Q: The target is a SAM domain-containing protein from Pleocyemata, possibly just one domain of it: MWQTAPVVDWTKEQVSQWLVVQGLEGCVAKFQDMAITGPRLLNLDARDLKNLGLPTDDKNKIKRKVKELRLAVEKERKQIEKEKKGREKLQKKAEKLAEKAERKKK

The starting design is a 75-residue minibinder: SREEIKRRGRRLAEEVLRELERDGEGARELAEELIRLLKGFGEGADIAVRAILRSKSKNNKLIAARALINVIDNN

Backbone model:
């Protein structure tokens, strides 16, 4: 993935830049007219695709690229959650050791 | 070196942006230089530079130039 911002925070400008990198610059105007941002891009449905009015080949490429994007977002989300749980486990261990050390002072 | 190519590529891409924003005629020549400089840099960079050249819309050219900068920064 080529960007620094999370997809859920993408503006329509960032969606437009993503379209260019996918070789879909011809679709930019239609996506901008519908004000498609990152959240809507991730939840693009059949109604959205119909309203975009794209040629079949472009529509199919968009479906494939959005699927790839969803998988990348989900992988990142799972990694963040794993790291969060790891920090919480270490924090709980540190608190337990501190309590044990405090009791031994007596 | 790769870091040198990135710095120069970023500078040229920003120059393309400035030329496009002022409606200057230099953007094409700069984009053609970028193709040569970023040869082998990756598919995303190649697509973005060629979109600058192929797009008929000034807005799409600007979007492509900004996409190229983003590709360079994240590569």
């Amino acid at each position: 993935m080529w960007q620094t911002a999370p997809v859920v925070d993408w503006t329509k400008e960032q969606v437009s830049q993503w379209l260019v990198v996918q070789g879909l610059e011809g679709c930019v105007a239609k996506f901008q007219d519908m004000a498609i941002t990152g959240p809507r891009l991730l939840n693009l449905d059949a109604r959205d695709l119909k309203n975009l009015g794209l040629p079949t080949d472009d529509k199919n490429k968009i479906k494939r690229k959005v699927k790839e994007l969803r998988l990348a977002v989900e992988k990142e989300r799972k990694q963040i959650e794993k790291e969060k749980k790891g920090r919480e486990k270490l924090q709980k261990k540190a608190e337990k050791l501190a309590e044990k050390a405090e009791r031994k002072k007596k | 070196s790769r870091e040198e190519i990135k710095r120069r590529g970023r500078r040229l891409a920003e120059e393309v942006l400035r030329e496009l924003e002022r409606d200057g005629e230099g953007a094409r020549e700069l984009a053609e230089e970028l193709i040569r400089l970023l040869k082998g840099f990756g598919e995303g960079a190649d697509i973005a530079v060629r979109a600058i050249l192929r797009s008929k819309s000034k807005n799409n050219k600007l979007i492509a130039a900004r996409a190229l900068i983003n590709v360079i920064d994240n590569n």

Where do they meet?

A: Binder helices 3 and 4 lie against a mostly helical patch. From helix 3, Ile47 rests on target Val21 and Ala51 on target Glu25. Helix 4 runs past the target's Gln32, Ser16, Gln17 and Val20 to its loop residue Trp2. All structures and binding outcomes here are computed, and none has been measured in an experiment.

Q: With that design as the baseline, what does Ala51→Lys + Asn74→Met do to the binder?

A: Computed binding goes down. Ala51 sits against target Glu25, while Asn74 hydrogen-bonds to the backbone of target Trp2. A methionine side chain cannot make that bond, but the mutant has no reliable pose to show which swap is responsible.

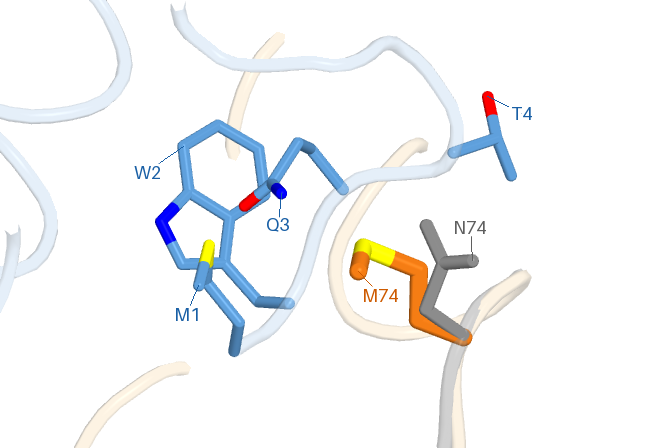
Asn74→Met overlaid on the baseline pose near target Trp2 and Gln3, with the old side chain gray, the new one orange and target residues blue. Throughout, dashed lines are the polar contacts of just the one model drawn; a bond that most other predictions lack is treated as absent in the text.

Q: What about Ser55→Glu + Ala67→Gln?

A: Computed binding falls, and the docking becomes uncertain. Loop residue Ser55 grazes target Glu25, which might repel a glutamate. Ala67 nestles against target Gln17 and Val20, where glutamine may be too long.

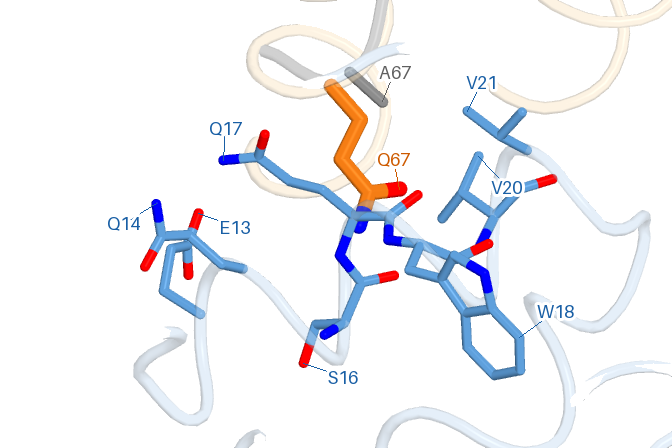
Ala67→Gln on the baseline pose, near target Gln17 and Val20.

Q: And Arg66→Ala + Ala67→Leu?

A: That lowers computed binding, again without a dependable pose. Arg66 only brushes target Gln17. Leucine could crowd the spot Ala67 fills, though the two effects cannot be separated.

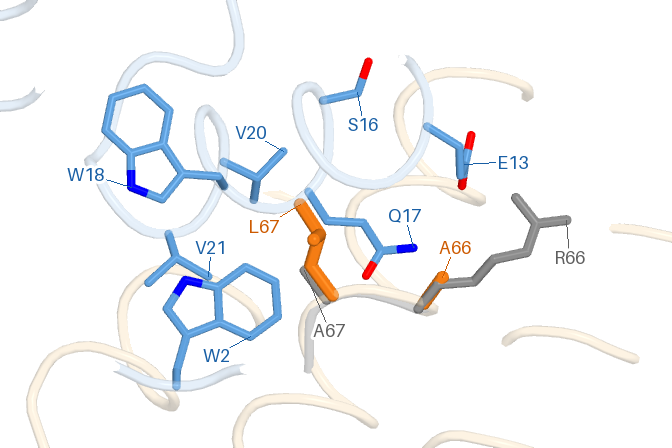
Arg66→Ala + Ala67→Leu on the baseline pose, near target Glu13, Gln17 and Val20.

Q: How does Ala64→Leu fare alone?

A: Computed binding goes down. Ala64, on helix 4, just reaches target Val20. Leucine might seem a good partner for valine, but the mutant cannot be placed with confidence, which suggests too little room.

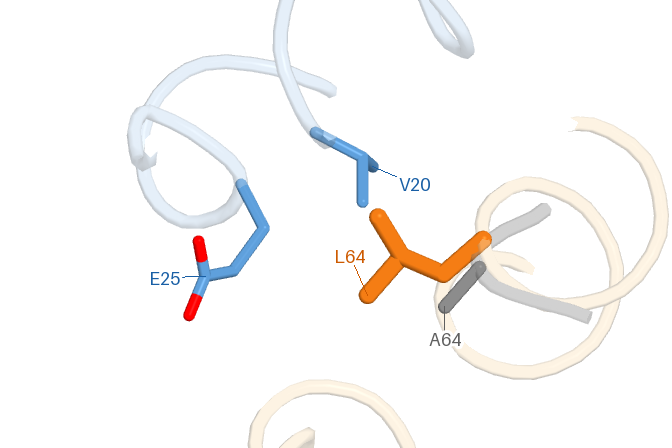
Ala64→Leu on the baseline pose, near target Val20 and Glu25.

Q: What happens with Ile63→Glu + Arg66→Leu?

A: There is a drop in computed binding, and no clear pose. Ile63 lies across target Ser16 and Gln17, and partly burying a charge there may be costly. The contribution of Leu66 is unknown.

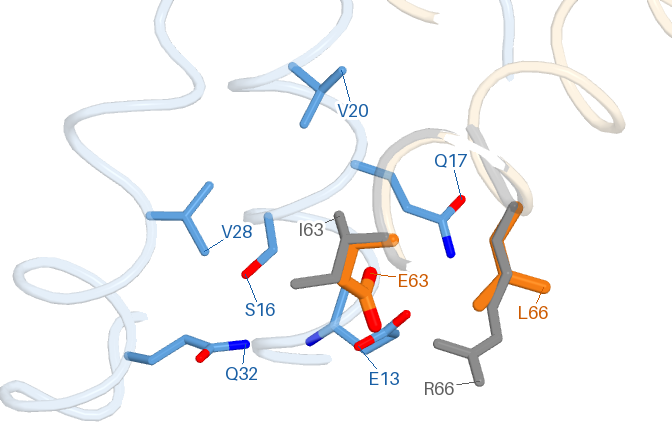
Ile63→Glu + Arg66→Leu on the baseline pose, near target Glu13, Ser16 and Gln17.

Q: How does Arg66→Val + Asn74→Asp compare with the same baseline?

A: Computed binding goes down, with no trustworthy pose. Aspartate lacks the amide donor that Asn74 may use on the backbone of target Trp2. Both swaps also make the binder more negative near a site carrying glutamates.

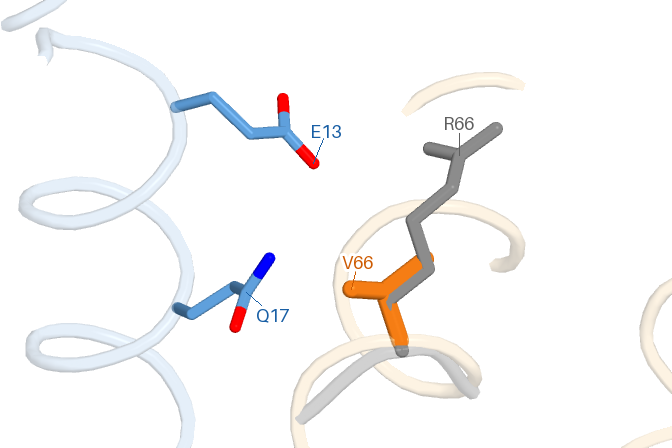
Arg66→Val on the baseline pose, near target Glu13 and Gln17.

Q: And Asn60→Ser + Ile63→Met?

A: Computed binding declines, so the starting design remains the baseline. Asn60 lightly touches target Glu25 and Val28, and serine is shorter. Flexible methionine may also fit target Ser16 and Gln17 less neatly than isoleucine, but the new contacts are too uncertain to tell.

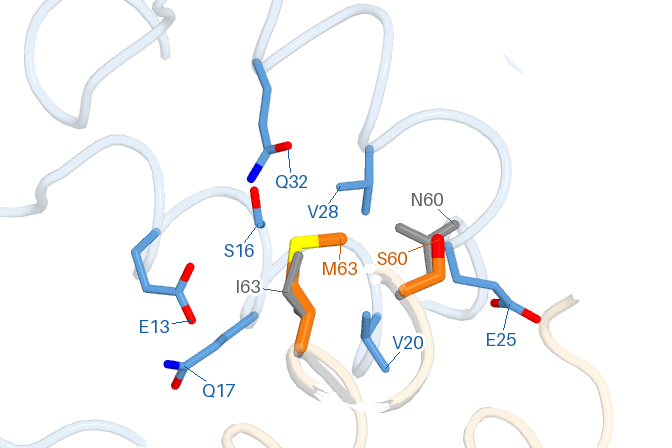
Asn60→Ser + Ile63→Met on the baseline pose, near target Ser16, Gln17 and Glu25.

Q: What does Ala51→Leu + Ala64→Leu give?

A: Lower computed binding and an unsettled pose. The alanines face target Glu25 and Val20, respectively. Leu64 is already unfavorable alone, so this says little about Leu51.

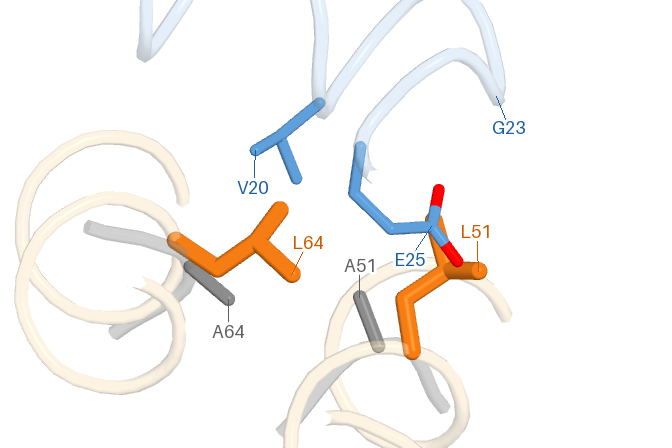
Ala51→Leu + Ala64→Leu on the baseline pose, near target Val20 and Glu25.

Q: What about Asn59→Thr + Asn60→Thr?

A: Computed binding goes up sharply, and this becomes the baseline. Thr59 gives up the hydrogen bond to target Gln32, but Thr60 settles against target Glu25. Binder Ala64 now rests against target Val20, and binder Asn70 hydrogen-bonds to target Gln17, suggesting that helix 4 seats better.

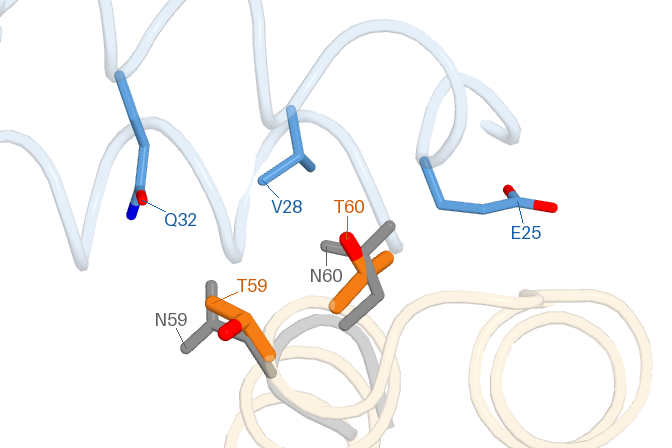
Asn59→Thr + Asn60→Thr beside target Glu25, Val28 and Gln32.

Q: And Gly44→Glu + Thr59→Asn?

A: Computed binding rises, and both swaps are kept. Gly44, on helix 3, hardly reaches target Val21, whereas glutamate is long enough to lie against both it and target Trp2. Asn59 recovers its bond to target Gln32. Either swap could supply the gain.

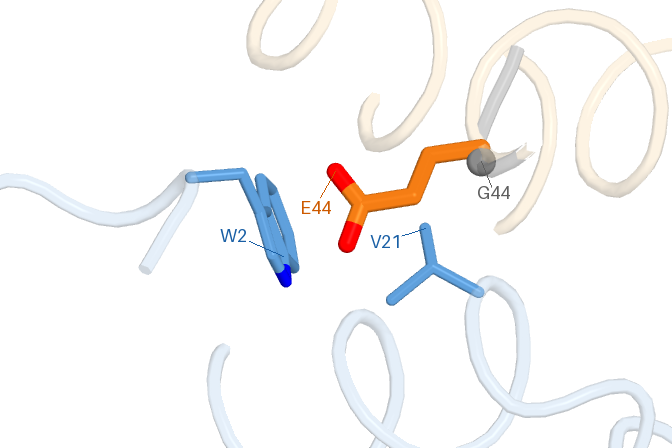
Gly44→Glu beside target Trp2 and Val21.

Q: How does Ala64→Gly + Val71→Arg do?

A: Computed binding falls steeply. Gly64 largely loses target Val20, Arg71 gives up valine's close contact with target Trp2, and binder Asn70 slips off that tryptophan too. Lost nonpolar contact is a plausible cause, and glycine may also loosen the helix.

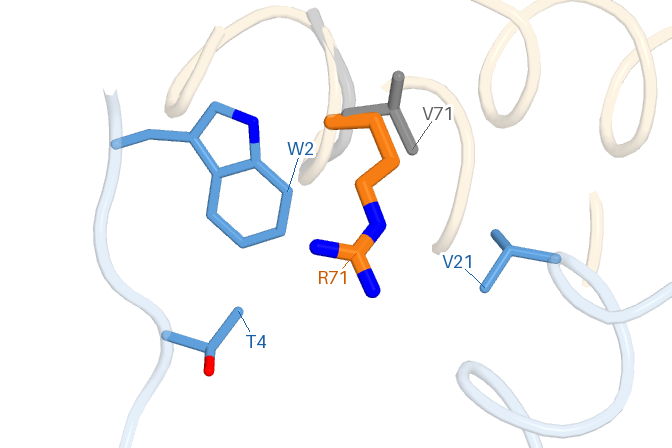
Val71→Arg beside target Trp2, Thr4 and Val21.

Q: What does Ile47→Asn do alone?

A: It sends computed binding up and joins the baseline. Asn47 keeps isoleucine's contact with target Val21, hydrogen-bonds to that residue's backbone and reaches target Gly23. An amide seems to suit this spot, where a target helix ends and leaves backbone groups available.

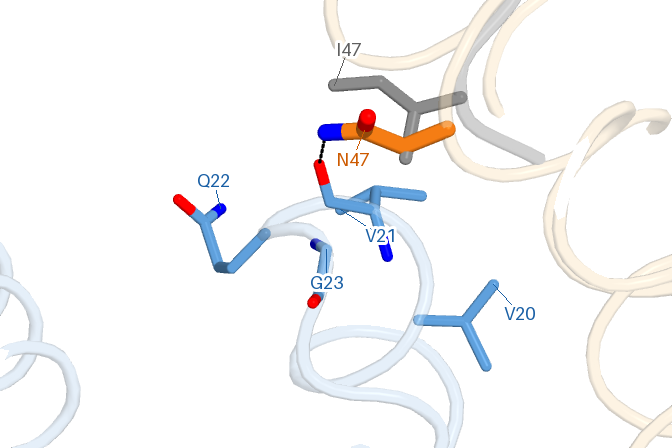
Ile47→Asn beside target Val21 and Gly23.

Q: And Glu44→Val + Ile63→Lys?

A: Computed binding goes far down, leaving no reliable pose. Valine may be too short to span target Trp2 and Val21 as Glu44 does. Lysine, like glutamate earlier, puts a charge where Ile63 covers target Ser16 and Gln17.

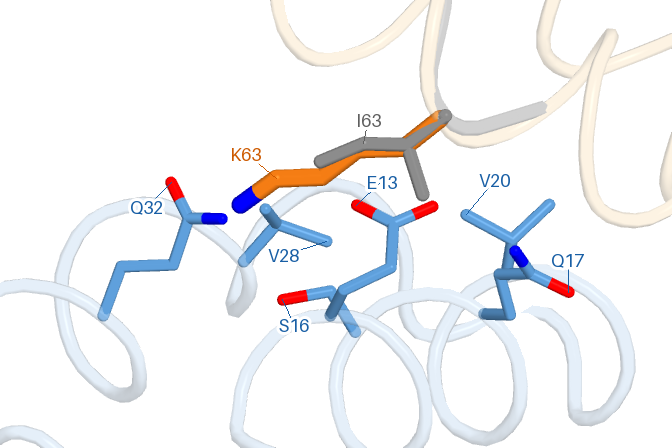
Ile63→Lys on the baseline pose, near target Ser16, Gln17 and Val20.

Q: What happens with Ala51→Leu + Arg66→Tyr?

A: Computed binding drops heavily. Leu51 adds contact with target Val20, while Tyr66 leans on target Gln17 in place of the salt bridge Arg66 now makes with target Glu13. Despite some gains elsewhere, binder Asn47, Asn59 and Thr60 lose their holds on target Gly23, Gln32 and Glu25, respectively. The new side chains may shift the binder.

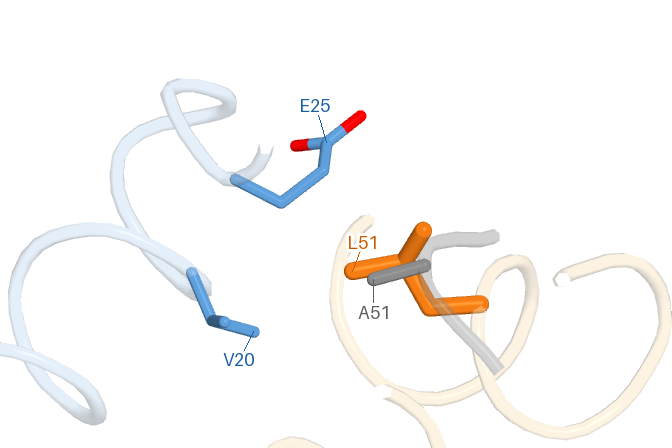
Ala51→Leu beside target Val20 and Glu25.

Q: What about Leu53→Lys + Ile63→Val?

A: Computed binding stays about level, so the baseline stands. Position 53 has no lasting target contact with either side chain. Valine, branched and nonpolar like isoleucine, still covers target Ser16 and Gln17.

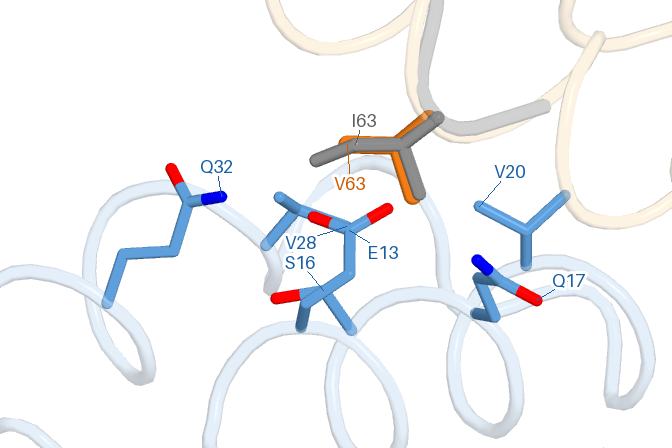
Ile63→Val beside target Ser16 and Gln17.

Q: And Asn70→Ser?

A: Computed binding hardly moves, and the swap is not kept. Serine trades asparagine's hydrogen bond to target Gln17 for bonds to target Trp2 and Gln3, apparently an even exchange.

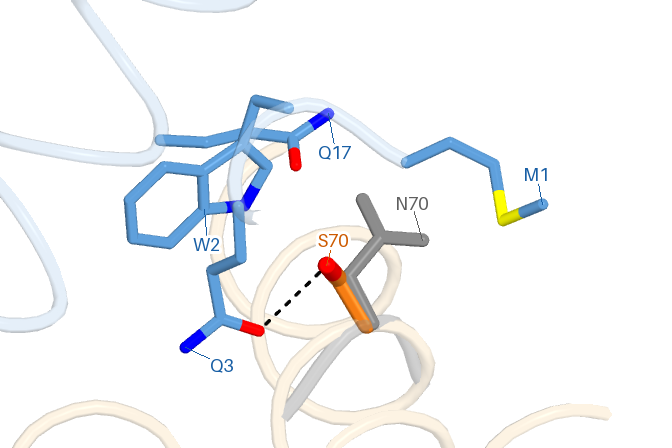
Asn70→Ser beside target Trp2, Gln3 and Gln17.

Q: How does Leu17→Phe + Ile63→Val fare?

A: Computed binding is essentially unchanged, and the baseline stays. Binder position 17, on helix 1, makes no steady target contact, and Val63 again keeps isoleucine's partners. Binder Ala67 gains target Val20, while binder Arg66 loses its salt bridge, which suggests that bridge is not essential.

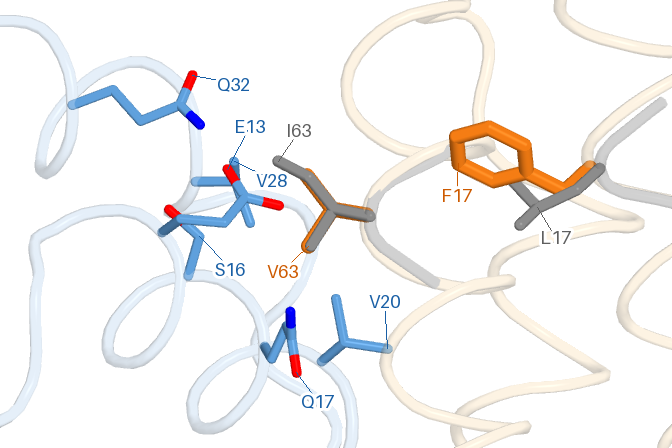
Leu17→Phe + Ile63→Val, with target Glu13, Ser16 and Gln17.

Q: What does Thr60→Lys + Asn74→Ile give?

A: Computed binding goes down. Despite its opposite charge, Lys60 only skims target Glu25, and binder Ala64 comes off target Val20. The gains, including Ile74 against target Gln3 and a salt bridge from binder Arg54 to target Glu25, seem not to compensate.

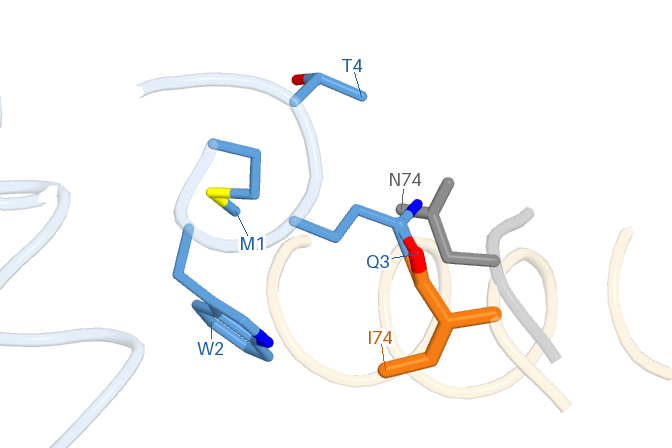
Asn74→Ile beside target Trp2, Gln3 and Thr4.

Q: And Ala67→Gly + Val71→Ser?

A: The loss in computed binding is large. Ala67 now fits against target Trp2 and Gln17, whereas glycine makes only glancing contact. Position 71 touches the target lightly before and after, so the missing methyl at 67 is a possible factor, though both swaps could weaken the helix.

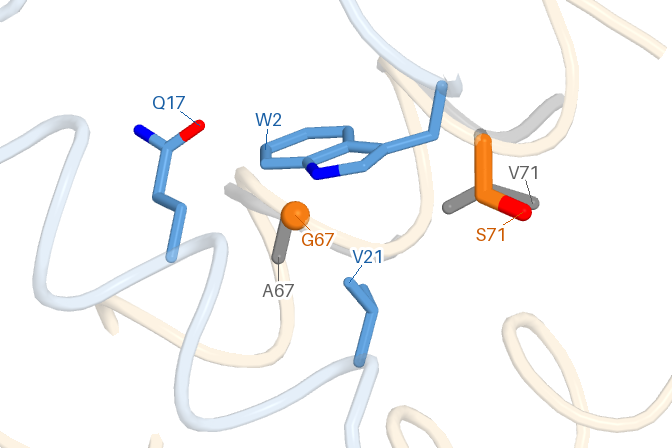
Ala67→Gly + Val71→Ser beside target Trp2, Gln17 and Val21.

Q: Which design comes out best overall?

A: The one carrying Gly44→Glu + Ile47→Asn + Asn60→Thr, with computed binding far above the start and a confidently predicted interface: SREEIKRRGRRLAEEVLRELERDGEGARELAEELIRLLKGFGEEADNAVRAILRSKSKNTKLIAARALINVIDNN

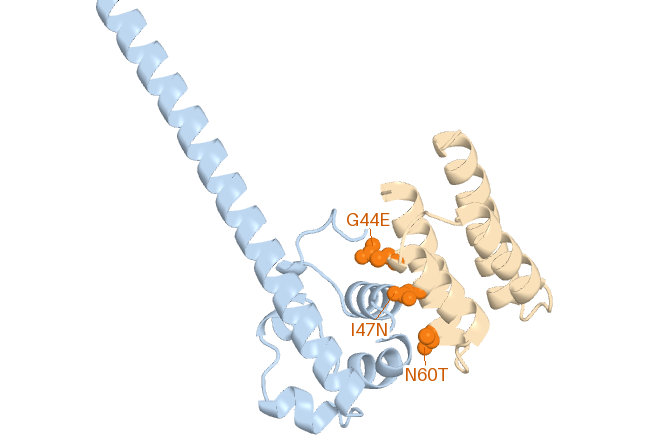
The final complex, with the target pale blue, the binder pale orange and side chains that differ from the start as orange spheres.

Q: What does this target want from a binder?

A: The predictions favor a close fit around target Trp2, Gln17, Val20, Val21 and Glu25. On binder helix 3, that means a long side chain such as Glu44 across target Trp2 and Val21, an amide at 47 to bond with the target backbone, and a small Ala51. Of the retained swaps, only Ile47→Asn is assessed alone.

On helix 4, they favor compact Thr60 against target Glu25, isoleucine or valine at 63, and alanine at 64 and 67. Around these, binder Asn59, Arg66 and Asn70 make polar contacts with target Gln32, Glu13 and Gln17, respectively, although serine also serves at 70.

They disfavor bulk at binder positions 51, 64 and 67, glycine at 64 or 67, and charge at 63. Apart from Ala64→Leu, those cautions are inferred from paired swaps.